The target is a lamin tail domain-containing protein from an unclassified Yimella: MRRIAAGLAAACALSTIASGTHSADAALPPLKFGAFAADPRGNDLPVSNTKLNAEWIQLTNTTTRAINLTGYTVRDNGDNHIFRFPRNFVLGAKKTVTIRTGRGTASATNQYFGKTTQYVWNNTGDTARLVNSRGAVTHRCTYTKALSGMKYC

The starting antibody Fv, numbered sequentially along its heavy (HC) and light (LC) chains, is: VH: EVQLVESGGGLVQPGGSLRLSCVASGLSVNNNLMSWVRQAPGKGLEWVSAITALKGSTYYSDSVKGRFTISRDSSMNTLYLQMDSLRVEDTAVYFCARIKLNYIEETGEVSYYFDYWGQGTLVTVSS VL: QSVVTQPPSVSAAPGQKVTISCSGGSFNIGKYYMSWYQQLPGTAPKLLIYDDSKRASGIPDRFSGSKSGTSATLDITGLQTGDEADYYCGTFDLSTPSYVFGGGTKLTVL

In silico complex, binder last:
């Protein structure tokens, strides 16, 4: 497949303008944040693993091919909290993985920051960043304070 | 090294208002469970208020609820206590403090204790 | 009013041992971890003991804490004149949620 996106088709919430100087194209990025439970309802004291795990962000492979996420990280604004995908973690075509703040048994569909006492996401605003193995940010999702405590990236 | 430095104490009449500040160094007020504790002259310690790391949920003792407001400014790394409708009974030294959350592997529980304290600022409410 | 009770004062001679108790009537001290704080005259409180019996950094082992049922104790052995201070127990109340201090105990070293 060609990089039509370039001359051709990249970007997202978009338009149909000529690609030489991009307007955003309608094509989805290969890896995209989805639902983001940044501020789940309820008191955050006392802290518990259940409360920590109610805070999460989803990452979806939007392509028809599996993607190896070795060396990818999910980070908050400012790199205070960094989740690292396990070596040889493969996200299947059209599959979604949820990255939760607390502890749990890691699987193809659930991954964990492993926090015991701290939340990751700032309730008043934060930006999740997907960082590839070369250190480039490949997707962002900014949560600003909302009554639902949710953002749909 | 952690330091917590309070300011803003002084003499105020009943019904008045005062804002206390606590400038932190060596820790982030936004990333820590921060608290105010007071001590009336010759009396014991009384917990007043707390604000949670990141989420910013606030908690108050019944004695100050509805009159005091805890807040913070991450850019200034400063914790605040806005005290309104002050009473003679609010006369105290006010300490800024950090509540440590300690995970206990054996039980999966989290314990809470004050591990850093400022030196306090005196508030006197007197007519 | 504090729901966590301490004796108002204790005293002993240098070199002796004192025990300071901390109890909560209806308070579920058994489910919550106890801490102890020292406040020397004219100073801020300092953490002595956390998680019932663990000493804070730099605290000598002549200070020790324990808890049994609804009661906690702070033991101080080898008393020194510099130990003359007010001592507070404290615990987190999960139900409110809030932090609660005992009423304090003045230690006098004779």
């Amino acid at each position: 497949m060609r990089r039509i996106a370039a001359g051709l088709a990249a970007a997202c919430a978009l338009s149909t303008i000529a690609s030489g100087t991009h307007s955003a194209d309608a094509a989805l990025p290969p890896l995209k944040f989805g639902a983001f439970a940044a501020d789940p309802r309820g008191n955050d004291l006392p802290v518990s693993n259940t409360k920590l795990n109610a805070e999460w962000i989803q990452l979806t492979n939007t392509t028809t091919r599996a993607i190896n996420l070795t060396g990818y990280t999910v980070r908050d604004n400012g790199d205070n909290h960094i989740f690292r995908f396990p070596r040889n973690f493969v996200l299947g075509a059209k599959k979604t993985v949820t990255i939760r703040t607390g502890r749990g048994t890691a699987s193809a569909t659930n991954q964990y920051f492993g926090k015991t006492t701290q939340y990751v996401w700032n309730n008043t605003g934060d930006t999740a960043r997907l960082v590839n193995s070369r250190g480039a940010v490949t997707h962002r999702c900014t949560y600003t304070k909302a009554l639902s405590g949710m953002k749909y990236c | 090294e952690v330091q917590l430095v309070e300011s803003g104490g002084g003499l105020v009449q009943p019904g008045g208002s005062l804002r206390l500040s606590c400038v932190a160094s060596g820790l982030s007020v936004n990333n820590n469970l921060m608290s105010w504790v007071r001590q009336a002259p010759g009396k014991g310690l009384e917990w007043v208020s707390a604000i949670t790391a990141l989420k910013g949920s606030t908690y108050y003792s019944d004695s100050v609820k509805g009159r005091f407001t805890i807040s913070r400014d991450s850019s200034m790394n400063t914790l605040y206590l806005q005290m309104d409708s002050l009473r003679v009974e609010d006369t105290a030294v006010y300490f800024c403090a950090r509540i440590k959350l300690n995970y206990i592997e054996e039980t999966g529980e989290v314990s809470y204790y004050f591990d850093y304290w400022g030196q306090g600022t005196l508030v006197t409410v007197s007519s | 009013q504090s729901v966590v009770t301490q004796p108002p004062s204790v005293s002993a001679a240098p070199g002796q041992k004192v025990t300071i108790s901390c109890s909560g009537g209806s308070f579920n001290i058994g489910k919550y971890y106890m801490s102890w704080y020292q406040q020397l005259p004219g100073t801020a409180p300092k953490l002595l003991i956390y998680d019932d019996s663990k000493r804070a950094s730099g605290i000598p082992d002549r200070f020790s804490g324990s808890k049994s049922g609804t009661s906690a104790t702070l033991d101080i052995t080898g008393l020194q004149t510099g130990d003359e201070a007010d001592y507070y127990c404290g615990t987190f109340d999960l139900s409110t949620p809030s932090y609660v201090f005992g009423g304090g105990t003045k230690l006098t070293v004779l």

All structures and binding effects here are computed predictions, and none has been measured.

Design 1. HC Tyr103, in CDR-H3, hydrogen-bonds to target Arg103 and packs against it and Thr116. What does HC Y103T do?

Result: It is predicted to bind far worse, with no reliable placement on the target. Threonine keeps a hydroxyl but probably lacks the reach and flat surface to lie against the arginine.

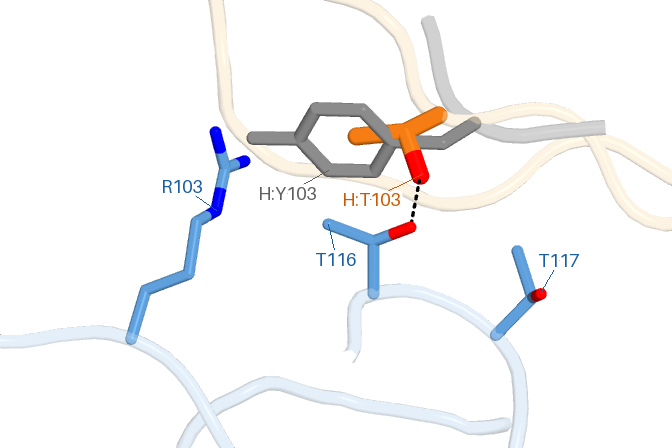
HC Y103T beside target Arg103, Thr116 and Thr117; close-ups show old side chains in gray, new ones in orange and target residues in blue. These views use one predicted model apiece and draw its polar contacts as dashes; only those that persist from model to model count as bonds in the text.

Design 2. HC Tyr112, in CDR-H3, rests on target Leu45 and hydrogen-bonds to the Val47 backbone, while LC Leu94, in CDR-L3, touches Pro46. How does HC Y112V + LC L94I fare?

Result: The calculation strongly disfavors it and settles on no convincing complex. Valine cannot make tyrosine's hydrogen bond, a plausible cause, though neither mutation is tested alone.

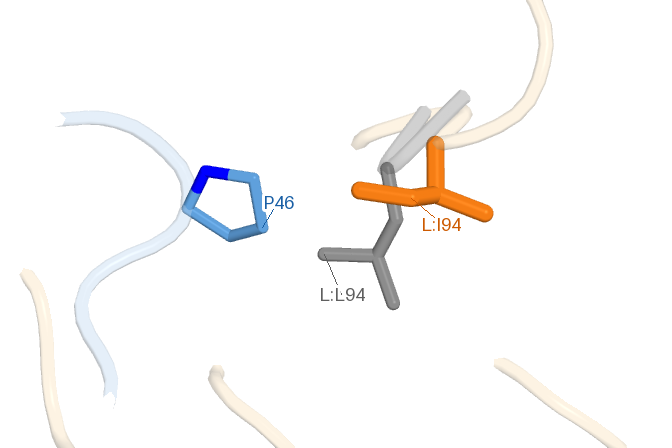
LC L94I near target Pro46, overlaid on the earlier design's pose.

Design 3. HC Tyr103 and HC Tyr112 meet the target at Arg103 and Thr116 and at Leu45 and Val47, respectively. What follows from HC Y103L + HC Y112R?

Result: The pair is predicted to be very damaging, and the binding position is uncertain. Both rings are gone, and a charged arginine may be ill-suited to the nonpolar Leu45.

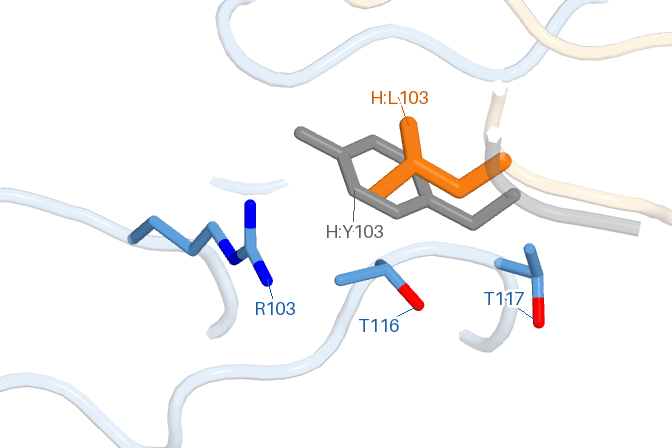
HC Y103L with target Arg103, Thr116 and Thr117.

Design 4. HC Tyr59, in CDR-H2, packs on target Leu45 and hydrogen-bonds to its backbone; HC Tyr103 lies against target Arg103. What about HC Y59N + HC Y103E?

Result: The modelled interaction gets much weaker, with no dependable pose. Glutamate could pair with arginine in principle, but that apparently cannot offset losing two aromatic contacts.

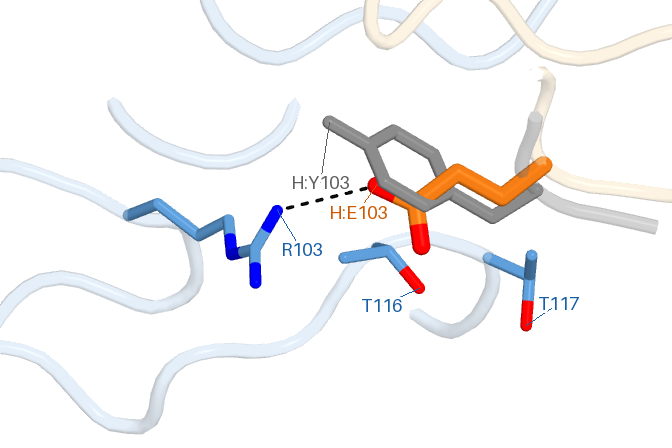
HC Y103E with target Arg103, Thr116 and Thr117.

Design 5. HC Lys55, in CDR-H2, forms salt bridges with target Asp39 and Glu55, hydrogen-bonds to Asn123 and the Ala38 backbone, and packs on Asp44 and Tyr119. HC Asn102 only grazes target Thr117. What is the effect of HC K55I + HC N102L?

Result: Predicted binding is far worse, and the antibody cannot be placed with confidence. The lysine is the likelier loss, since isoleucine offers this acidic site neither charge nor side-chain hydrogen bonds.

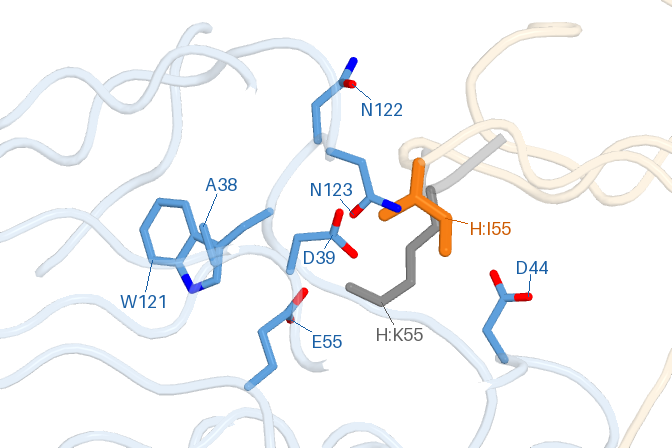
HC K55I among target Ala38, Asp39, Asp44, Glu55 and Asn123, overlaid on the earlier design's pose.

Design 6. HC Thr52, in CDR-H2, hydrogen-bonds to target Asp44 and packs on it and Leu45, which HC Tyr112 also touches. How does HC T52K + HC Y112L compare with the start?

Result: It is disfavored by the calculation. The antibody sits differently, with HC Lys52 pairing with target Asp39 and HC Leu112 touching Leu147. These contacts seem a poor exchange for the original grip.

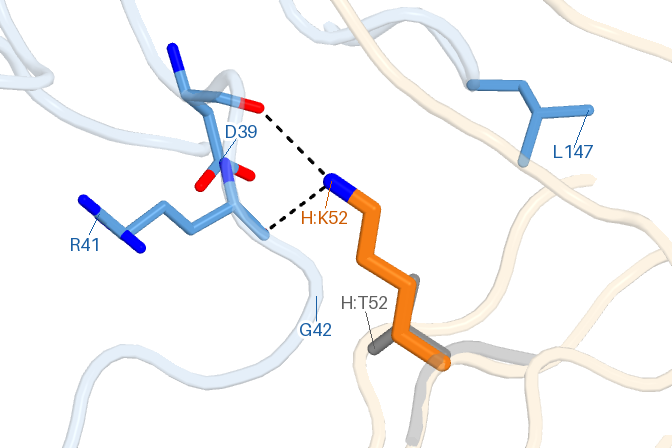
HC T52K with target Asp39, Arg41 and Gly42, the old binder overlaid on the new pose.

Design 7. HC Leu54, in CDR-H2, packs on target Val120. What does HC L54K do?

Result: It is predicted to bind better and becomes the working design. The lysine still touches target Val120, and adds salt bridges to Asp76 and Asp126, a hydrogen bond to the Asn77 backbone, and contacts with Trp121 and Asn122. Its hydrocarbon stem probably stands in for leucine while its charged tip reaches the acids, outweighing the lost bridge between HC Lys55 and target Asp39.

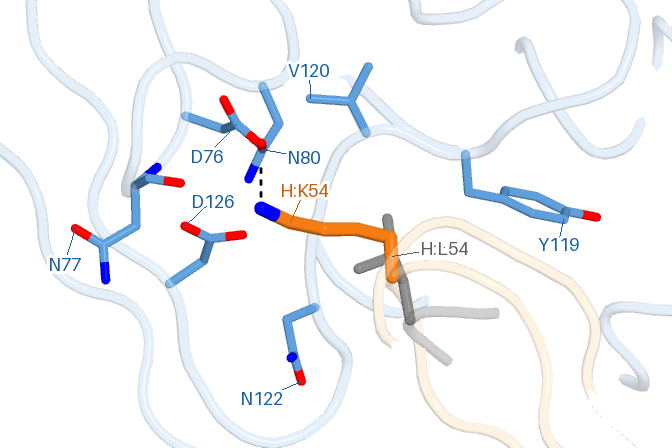
HC L54K with target Asp76, Asn77, Val120, Asn122 and Asp126.

Design 8. In the working design, HC Tyr103 hydrogen-bonds to target Arg103 and touches Thr116, and LC Phe92, in CDR-L3, packs on Leu45 and Pro46. What comes of HC Y103W + LC F92I?

Result: The pair is predicted to be tolerated, without real gain, and is not kept. HC Trp103 loses the hydrogen bond but packs on target Arg103 and Thr116, while LC Ile92 makes no lasting contact. A ring at HC 103 may matter more than a hydroxyl.

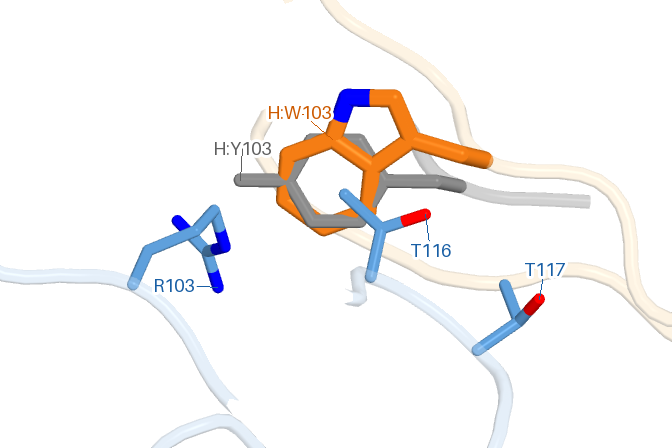
HC Y103W with target Arg103, Thr116 and Thr117.

Design 9. In CDR-H3, HC Leu101 packs on target Val47 and Thr117, and HC Glu105 forms a salt bridge with Arg103. How does HC L101I + HC E105G fare?

Result: The modelled interaction gets weaker. Isoleucine keeps both contacts, but the salt bridge disappears and HC Val110 leaves target Thr117. Glycine is the likelier cause, removing a charge and perhaps loosening the loop.

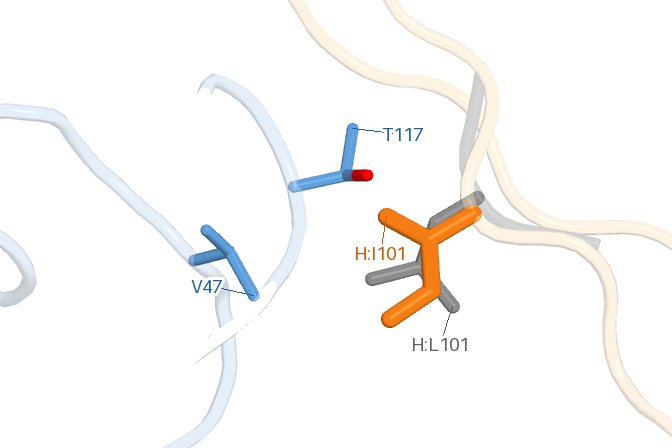
HC L101I with target Val47 and Thr117.

Design 10. HC Tyr113, in CDR-H3, has no persistent target contact, and LC Leu94 touches target Pro46. What does HC Y113Q + LC L94V do?

Result: It is predicted to be advantageous, and both mutations join the working design. LC Val94 still touches target Pro46 and HC Gln113 stays out of contact, while HC Lys54 loses its packing on Val120 and HC Ser57 its bond to Asn123. The contacts do not explain the gain.

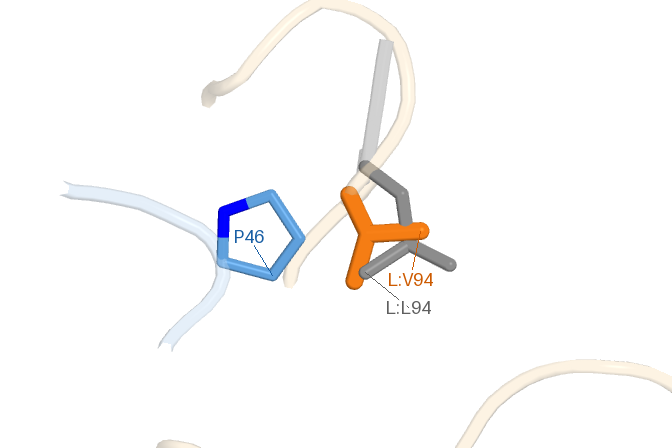
LC L94V with target Pro46.

Design 11. HC Val110, in CDR-H3, packs on target Val47 and Thr117. What happens with HC V110Y?

Result: It is predicted to bind far worse, although tyrosine keeps both contacts, packs on target Thr116 and hydrogen-bonds to its backbone. The contacts alone do not account for this; the ring may be too bulky to fit without strain.

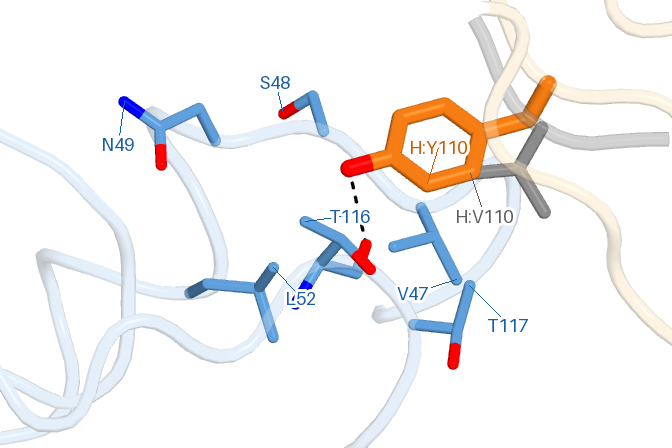
HC V110Y with target Val47, Asn49, Thr116 and Thr117.

Design 12. HC Val29, in CDR-H1, makes no regular target contact, and LC Pro97, in CDR-L3, rests on target Leu45. How does HC V29F + LC P97L compare?

Result: The calculation favors it, making it the working design. LC Leu97 packs on target Asn43 instead, and HC Phe29 remains off the target. HC Tyr59 gains a hydrogen bond to target Asp44, and HC Lys54 gains contacts with Tyr119 and the Asn123 backbone but loses Asp126. Either mutation might help the loops settle.

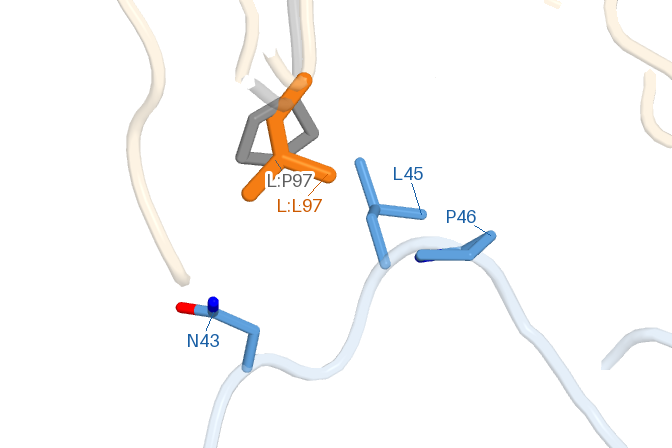
LC P97L with target Asn43, Leu45 and Pro46.

Design 13. LC Phe92 packs on target Leu45, and LC Leu97 on Asn43. What is the effect of LC F92L + LC L97D?

Result: The modelled interaction gets much weaker. LC Asp97 hydrogen-bonds to target Asn43, and LC Leu92 loses contact. Since design 8 tolerates losing the phenylalanine, suspicion falls on the aspartate, which brings negative charge toward a loop carrying target Asp44.

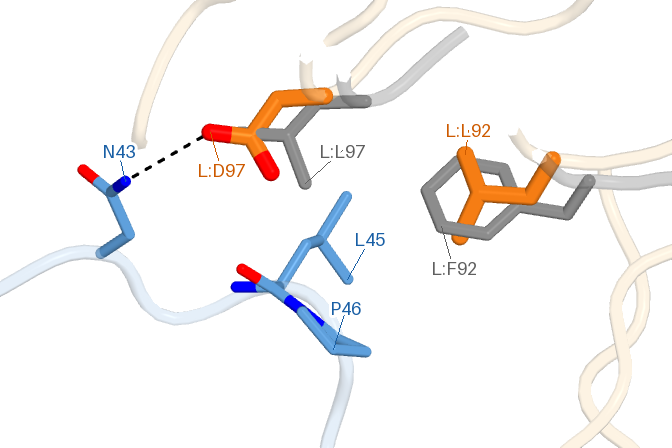
LC F92L + LC L97D with target Asn43, Leu45 and Pro46.

Design 14. Neither LC Ser98 nor LC Tyr99, in CDR-L3, consistently touches the target. What does LC S98T + LC Y99W do?

Result: Predicted binding is about unchanged, so the working design stands. LC Trp99 reaches target Leu45 as LC Phe92 loses it, apparently trading one ring for another. LC Thr98 adds no contact.

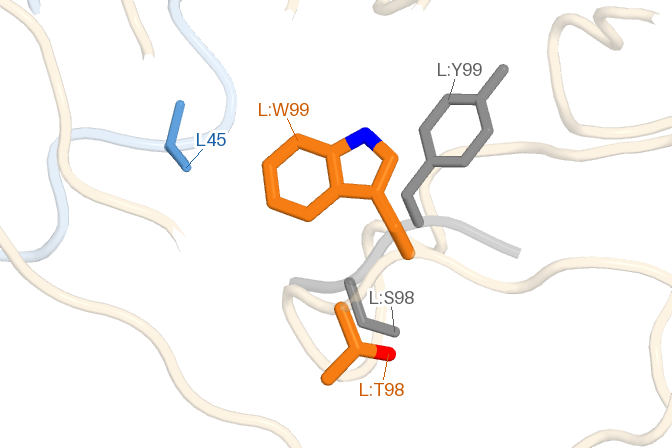
LC S98T + LC Y99W near target Leu45.

Design 15. HC Asn30, in CDR-H1, hydrogen-bonds to target Asn122, and HC Leu101 packs on Val47 and Thr117. How does HC N30K + HC L101Q fare?

Result: It is predicted to bind worse. HC Lys30 gives up the hydrogen bond and merely brushes target Asn80. HC Gln101 bonds to the target Thr117 backbone but leaves Val47, which probably prefers a nonpolar partner. Either loss could be responsible.

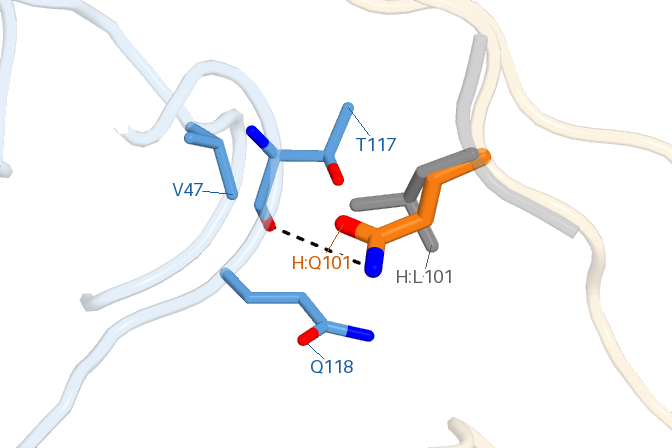
HC L101Q with target Val47, Thr117 and Gln118.

Design 16. HC Tyr103 hydrogen-bonds to target Arg103 and packs on it and Thr116, while LC Leu97 touches Asn43. What follows from HC Y103W + LC L97F?

Result: The pair is predicted to be damaging. LC Phe97 spreads over target Asn43, Leu45 and Pro46, and HC Trp103 keeps its packing, but Arg103 loses both the hydrogen bond and its salt bridge with HC Glu105. Tryptophan is tolerated in design 8, so the phenylalanine or the combination may be the cause.

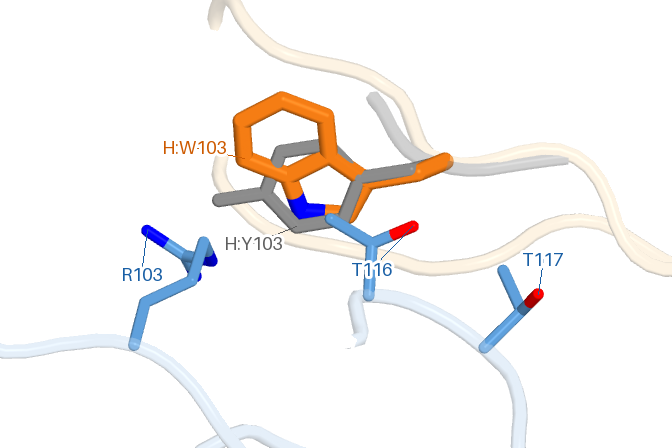
HC Y103W with target Arg103, Thr116 and Thr117.

Design 12 is the best overall, carrying HC V29F + HC L54K + HC Y113Q + LC L94V + LC P97L. It is predicted to bind far better than the start, with moderate confidence in the modelled interface. Its sequence is: VH: EVQLVESGGGLVQPGGSLRLSCVASGLSFNNNLMSWVRQAPGKGLEWVSAITAKKGSTYYSDSVKGRFTISRDSSMNTLYLQMDSLRVEDTAVYFCARIKLNYIEETGEVSYQFDYWGQGTLVTVSS VL: QSVVTQPPSVSAAPGQKVTISCSGGSFNIGKYYMSWYQQLPGTAPKLLIYDDSKRASGIPDRFSGSKSGTSATLDITGLQTGDEADYYCGTFDVSTLSYVFGGGTKLTVL

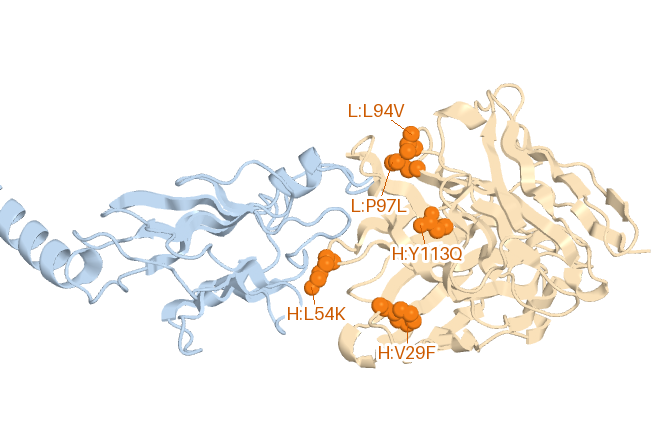
The final complex, with the target pale blue, the binder pale orange and side chains that differ from the start as orange spheres.

On this target, the predictions favor lysines at HC 54 and HC 55, facing target Asp76 and Glu55, with HC Thr52, Ser57 and Tyr59 hydrogen-bonding to target Asp44. The target's Leu45–Val47 stretch appears to want tyrosines at HC 59 and HC 112 and modest nonpolar side chains at HC 101, HC 110 and LC 94, with LC Leu97 beside Asn43. Target Arg103 is best served by a ring at HC 103, preferably tyrosine, alongside HC Glu105.

The predictions argue most directly against threonine at HC 103 and tyrosine at HC 110. On the weaker evidence of paired mutations, they also disfavor removing the charge at HC 55 or HC 105, replacing HC Tyr112, and putting aspartate or phenylalanine at LC 97.